# Side chains at a minibinder interface with a ribonuclease

Our target was a ribonuclease from *Mycoplasmopsis synoviae*.

Target sequence: MADLKIYRDEAEIKKIYDKSKFVFGIDEVGVGEFFTPLIATAVYVPKDKLEILKNLGVKDSKLLSDEKIKKVFNDIKSHIQYASALISQKSYNILFTKFNANEIKFLAHAEAINNLRKKVKKSELLIIDAYVNSDPSFNKYYEKIIVSYKDLYGFSPWKEKIAILKKAESHYIEVAAASIVARYELLLQMQKMQEEFPKAKFNLASNKETLMLRDNFIKLYGKEKLPLVAKVVFKFKEDAKK

Starting minibinder: MPNPFDNPDELTAEELSEWLDSLIADDDFEAAQALLFFIDANDNLTGEEKEEFRRAFREFRRRREQ

Computed backbone of the complex, before any changes:
Amino acid sequence: MADLKIYRDEAEIKKIYDKSKFVFGIDEVGVGEFFTPLIATAVYVPKDKLEILKNLGVKDSKLLSDEKIKKVFNDIKSHIQYASALISQKSYNILFTKFNANEIKFLAHAEAINNLRKKVKKSELLIIDAYVNSDPSFNKYYEKIIVSYKDLYGFSPWKEKIAILKKAESHYIEVAAASIVARYELLLQMQKMQEEFPKAKFNLASNKETLMLRDNFIKLYGKEKLPLVAKVVFKFKEDAKK
Amino acid sequence: MPNPFDNPDELTAEELSEWLDSLIADDDFEAAQALLFFIDANDNLTGEEKEEFRRAFREFRRRREQ
């Protein structure tokens, strides 16, 4: 039974980071939004490219407009190695019958990491934003996804040190870059979805407006098409029917 | 095909086979892979039924990698 090497102390993580040459930063988008896929991205930044990314302003990317995200992605893409995993709304709806939201998020992260390992043959440290939940839950996700499904997905055991901390994108540029790439890829998917359903409107939320947009989509295109554009397992208080 | 999200464990092996075949015909690899997670976790399927689905999926994956 392999034990994961998990670190949560910021000072300890900093020491590990400073000694590591091959660091993967991981982030995702689309966890809480009704009309989105889930996209996870893993990024490696060569040490001689860290200063370039800093000068491009990657460190503080939280409130970037859609247009700024596109510009920053184009500025950084030649300086990094990255890989993503997309879980479409259709696939999310299939997976949710047997897996919860955090397990699906873990799967997306694992796939992105696996895909990046194909491009960057060494990996020493994985940096992942903290889940709200504890380490026992993280270990349980690892056993359920990596161990149980290694043959289906070709997963390898995680031998890397694993840094789990809150607001990881504020501390580590690899995670900030992963956030930017994931958001860029989400914008492409939303554009493609809008082109496929031109009469509908979508938002990046799960609020009252989202509910109205859902009902309008159903009116325009039918309920049977909703799982193609939405994670239909999300529940709204207003959907209580009698 | 019935709505699989209403009663997912009530889908028969035949219904799941039709679903997987449709995803393969559409070249929808990501959805086919997700369906394999569901099939592998399904308690109402025999080991032999699960293996047939895995074989079909591995063949689909092999063709796409070539």

Every structure and binding outcome here was predicted by modelling, and none was measured.

## The hydrophobic patch and nearby Leu152 of the target

We began in the binder's second helix with F37D, which was flagged for a possible loss of predicted affinity. Phe37 had rested against the target's Leu95, Phe99, Leu107, Tyr149, Leu152 and Tyr153. The aspartate variant could not be placed reliably, but a charge among such oily and aromatic neighbors was probably costly. The starting design remained the current lead.

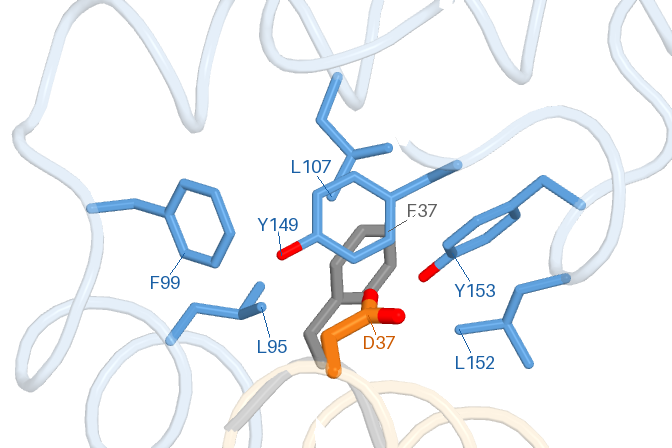
F37D is laid onto the earlier design's pose, with the old side chain gray, the new one orange, and target residues including Leu95, Phe99 and Tyr149 blue. Each close-up shows one of several predicted models, with close polar atoms joined by dashes; the text follows the consensus of the predictions, so the two can differ.

Relative to the current lead, R61K, in the binder's third helix, seemed to leave predicted complex formation about the same. Arg61 had hydrogen-bonded to the backbone of target Leu152. Lysine kept the positive charge, but its placement was too uncertain to say whether that bond survived. Arginine stayed.

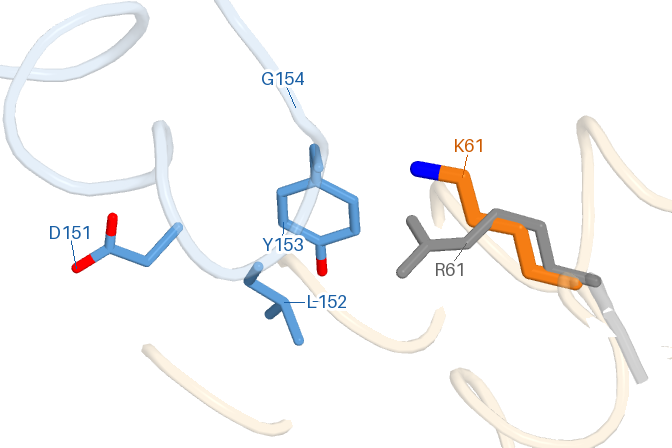
R61K is shown beside target Asp151, Leu152 and Tyr153.

Next came F37M against the current lead: far stronger predicted binding. The binder's Met37 kept phenylalanine's contacts with target Leu95, Phe99, Leu107, Tyr149 and Tyr153, giving up Leu152. Nearby, binder Phe38 traded target Thr97 for Ile94, binder Ala41 reached target Phe99, and binder Phe5 left target Ile94.

Why might that have helped? Methionine is hydrophobic but flexible, so it may have fitted the patch more comfortably than a rigid ring. This variant became the current lead.

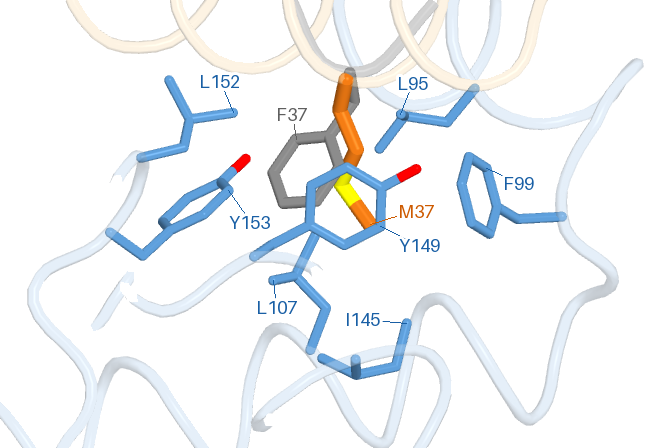
F37M appears among target Leu95, Phe99, Leu107, Tyr149 and Tyr153.

## The binder's loops

D9F, in the loop before the binder's first helix, raised a flag for a large loss of predicted affinity. Asp9 had formed a salt bridge with target Lys98, whereas phenylalanine simply lay against that lysine and neighboring Thr97. Among other shifts, binder Phe38 lost touch with target Lys98, and binder Ala41 exchanged its contact with target Phe99 for a backbone hydrogen bond to that lysine. The new contacts apparently could not replace the charge pair, and Asp9 stayed.

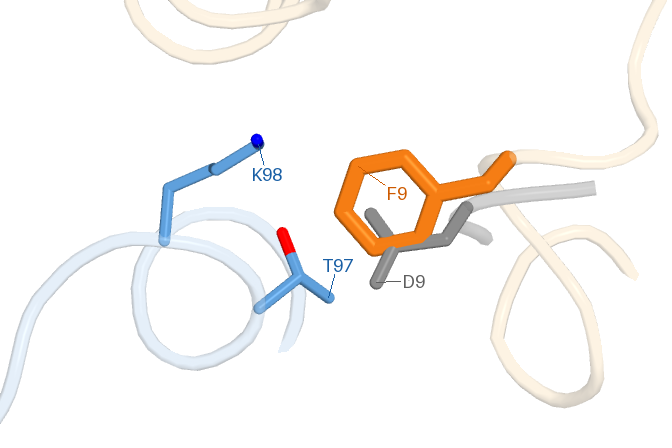
D9F is shown with target Thr97 and Lys98.

Compared with the current lead, D28Q seemed to disfavor complex formation in the model. Asp28, in the loop leading into the binder's second helix, had made a salt bridge with target Lys90. Neutral glutamine found no lasting partner on the target, and binder Glu30 slipped off target Ile87. This suggested that charge mattered here too, and the substitution was dropped.

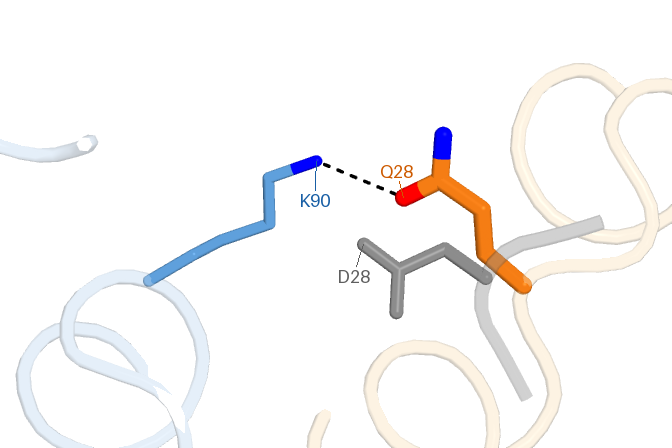
D28Q is drawn alongside target Lys90.

Then F5L versus the current lead: weaker predicted binding. From the binder's opening loop, Phe5 had spanned target Lys90, Asn93 and Pro227. Leucine held on to Asn93 alone. Although binder Phe38 regained target Thr97, the smaller side chain probably covered too little of this surface, and Phe5 was retained.

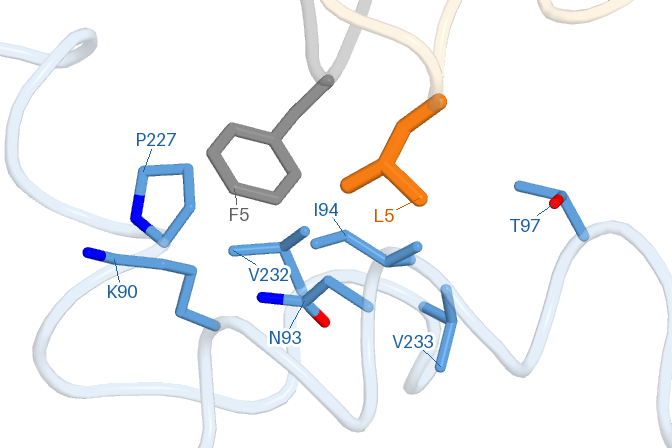
F5L appears with target residues including Lys90, Asn93 and Pro227.

## Along the binder's second helix

The flag on M37L was a possible drop in computed affinity. Leucine still touched target Leu95, Phe99, Tyr149 and Tyr153, but lost methionine's contact with Leu107. Reach alone could not explain this position, since phenylalanine had also touched Leu107. Methionine's advantage may have been length combined with an unbranched, adaptable shape, and it stayed in the lead.

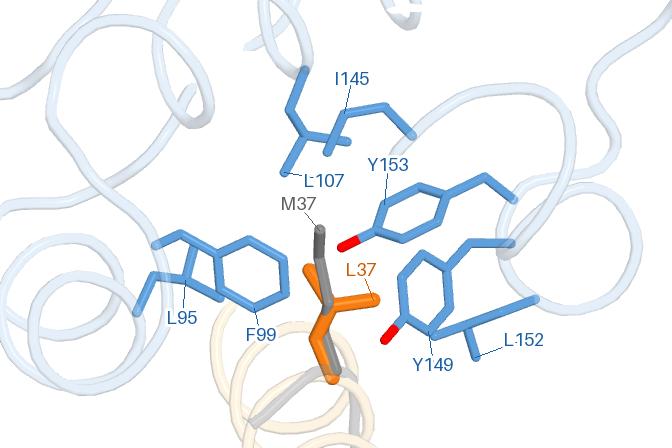
M37L is shown among target Leu95, Phe99, Leu107, Tyr149 and Tyr153.

Set beside the current lead, E30N appeared to leave modelled complex formation essentially unchanged. The binder's Glu30 had leaned on target Leu86 and Ile87 and hydrogen-bonded to Ser88 and Ser91. Asparagine lost Ile87 but kept the other partners and added a hydrogen bond to the Leu86 backbone. The binder's backbone at positions 30 and 31 also bonded to target Ser91. Gains and losses plausibly cancelled, and Glu30 was kept.

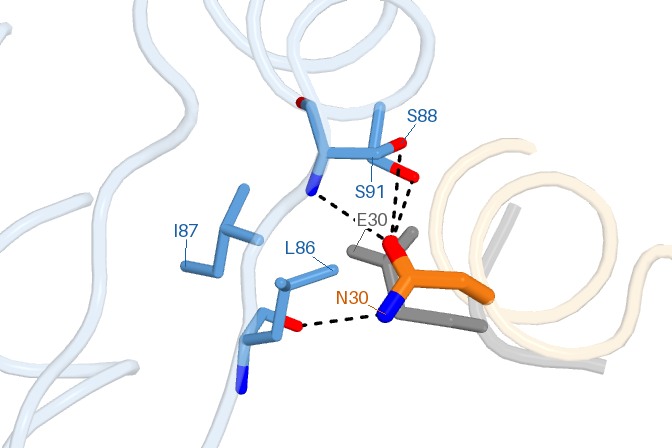
E30N is drawn with target Leu86, Ile87, Ser88 and Ser91.

## Around the target's Lys98 and Leu152

D9Y, weighed against the current lead, came out weaker in predicted binding. Tyrosine in this binder loop touched target Lys98 but could not reproduce aspartate's salt bridge. Binder Phe5 regained target Ile94, evidently without making up the difference. Both aromatic substitutions at position 9 thus pointed toward a preference for the negative charge, and the lead was unchanged.

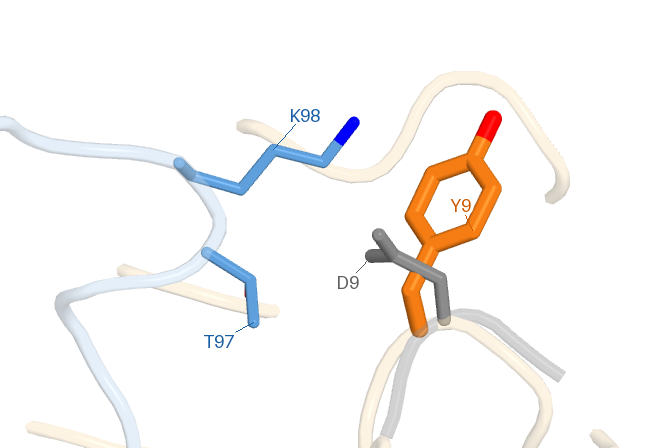
D9Y appears beside target Thr97 and Lys98.

F57H, in the binder's third helix, drew a flag for possibly lower predicted affinity. Both phenylalanine and histidine contacted target Leu152, so the contacts did not explain the result. A smaller, more polar ring may simply have been a poorer partner for leucine. Phe57 remained.

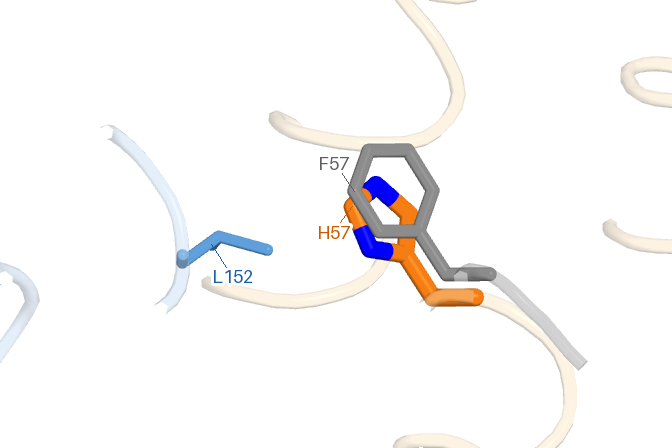
F57H is shown next to target Leu152.

Relative to the current lead, A41D was predicted to disfavor complex formation strongly. Ala41, on the binder's second helix, had sat against target Lys98 and Phe99, and aspartate had the same neighbors. You might have expected the lysine to welcome an acid, but no new salt bridge appeared. One possible reading was that a larger, charged group lost its surrounding water beside the aromatic ring and got little in return. Alanine stayed.

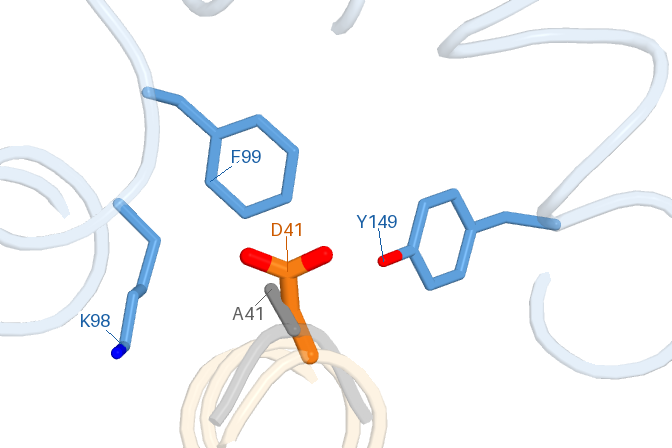
A41D is drawn with target Lys98, Phe99 and Tyr149.

## The target's stretch from Leu86 to Lys98

E30D versus the current lead gave weaker computed binding. The shorter acid on the binder kept the hydrogen bonds to target Ser88 and Ser91, and the backbone of binder Ala31 gained one to Ser91. However, contact with target Leu86 and Ile87 disappeared. Recall that the similarly short asparagine had held on to Leu86 and fared about as well as glutamate. Losing the strand altogether may therefore have been the cost, and Glu30 stayed.

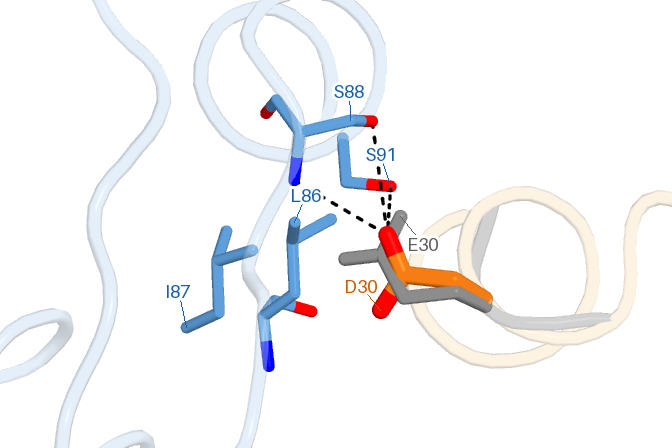
E30D appears with target Leu86, Ile87, Ser88 and Ser91.

F5M was flagged for a possible decline in modelled affinity. Methionine in the binder's opening loop touched target Asn93 and Ile94 but, like leucine, missed Lys90 and Pro227. Binder Phe38 again picked up target Thr97. Together, these variants suggested that a broad ring suited this surface better than an aliphatic chain, and Phe5 was kept.

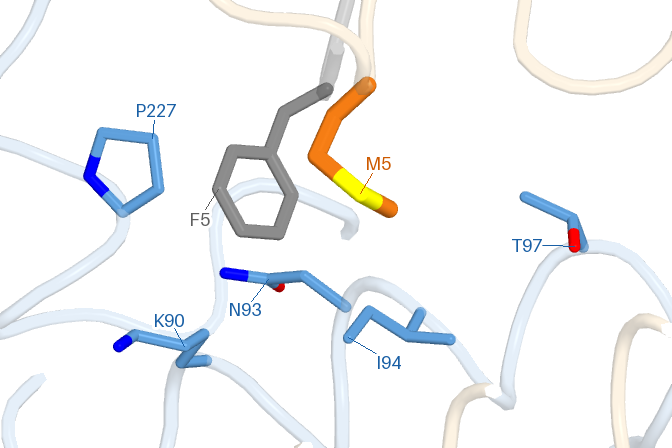
F5M is shown near target Lys90, Asn93, Ile94 and Pro227.

Compared with the current lead, F38Q seemed to favor complex formation in the prediction. Phe38, on the binder's second helix, had rested on target Ile94 and Lys98. Glutamine gave up Lys98, stayed against Ile94, and formed hydrogen bonds to the Ile94 backbone and to target Thr97. Meanwhile, target Ile94 gained binder Phe5 as a neighbor and lost binder Trp19.

The amide probably helped by satisfying polar groups that a phenyl ring could not. This variant, carrying both F37M and F38Q, became the current lead.

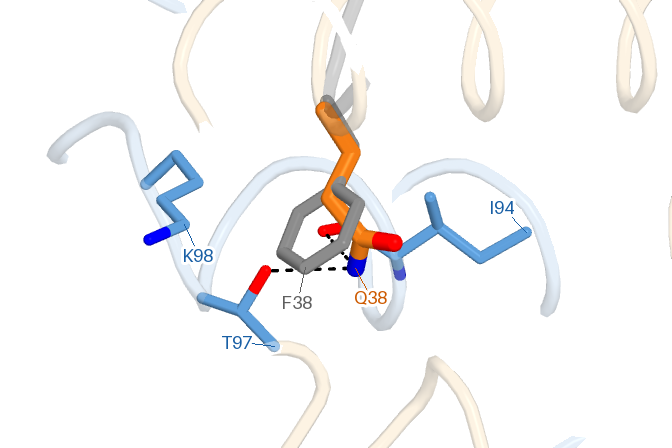
F38Q is drawn beside target Ile94, Thr97 and Lys98.

D28W against that new lead: far weaker predicted binding. The substitution removed the binder's acidic partner for target Lys90. No dependable arrangement emerged for the tryptophan variant, so the effect of its bulk remained unclear. As with glutamine here, losing the salt bridge was a plausible cause, and Asp28 stayed.

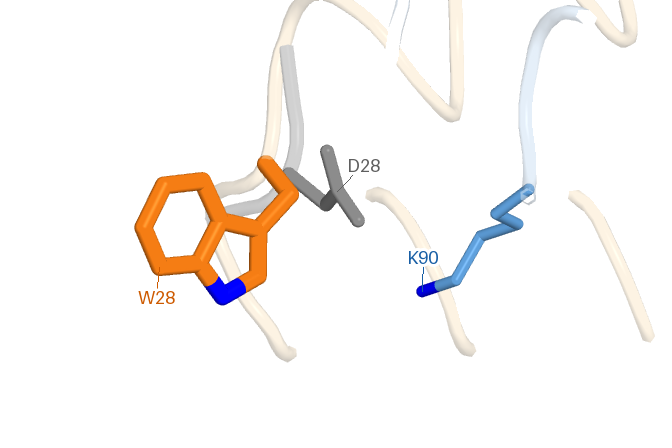
D28W is laid onto the earlier design's pose beside target Lys90.

## What this target wants from a binder

The best design overall carried F37M and F38Q. It was predicted to bind far better than the starting design, and its interface was modelled with confidence.

Final sequence: MPNPFDNPDELTAEELSEWLDSLIADDDFEAAQALLMQIDANDNLTGEEKEEFRRAFREFRRRREQ

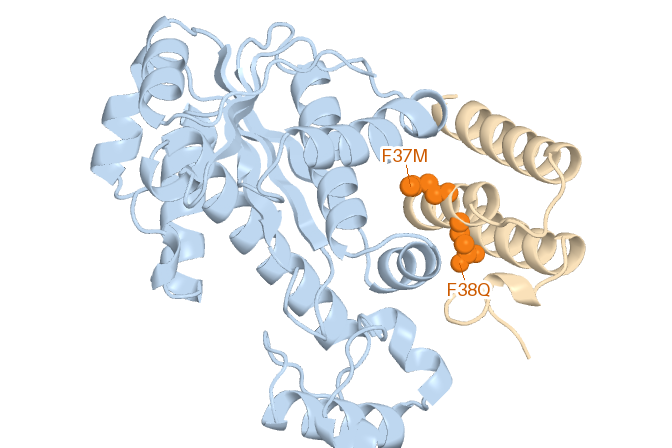
The whole final complex is shown with the target pale blue, the binder pale orange, and the side chains from F37M and F38Q as orange spheres.

So what should you take away? The predictions favored an interface built around the binder's second helix. At position 37 they preferred a long, flexible hydrophobic side chain, methionine, against target Leu95, Phe99, Leu107, Tyr149 and Tyr153. At position 38 they preferred glutamine, hydrogen-bonding to target Ile94 and Thr97. Small, uncharged alanine suited position 41, while position 30 accepted glutamate or asparagine, each engaging target Ser88, Ser91 and the adjoining strand.

Around that helix, the predictions favored acids at binder positions 9 and 28, paired with target Lys98 and Lys90 respectively, and phenylalanine at binder positions 5 and 57. Arginine and lysine looked comparable at binder position 61, though lysine's placement was uncertain.

They argued against aspartate at binder positions 30, 37 and 41, against leucine at 37, and against trading either salt bridge for a neutral side chain. Leucine or methionine at position 5 and histidine at position 57 were also disfavored. Notice that the same change, phenylalanine to methionine, was predicted to help greatly at position 37 and to hurt at position 5: its value depended on the target surface it faced.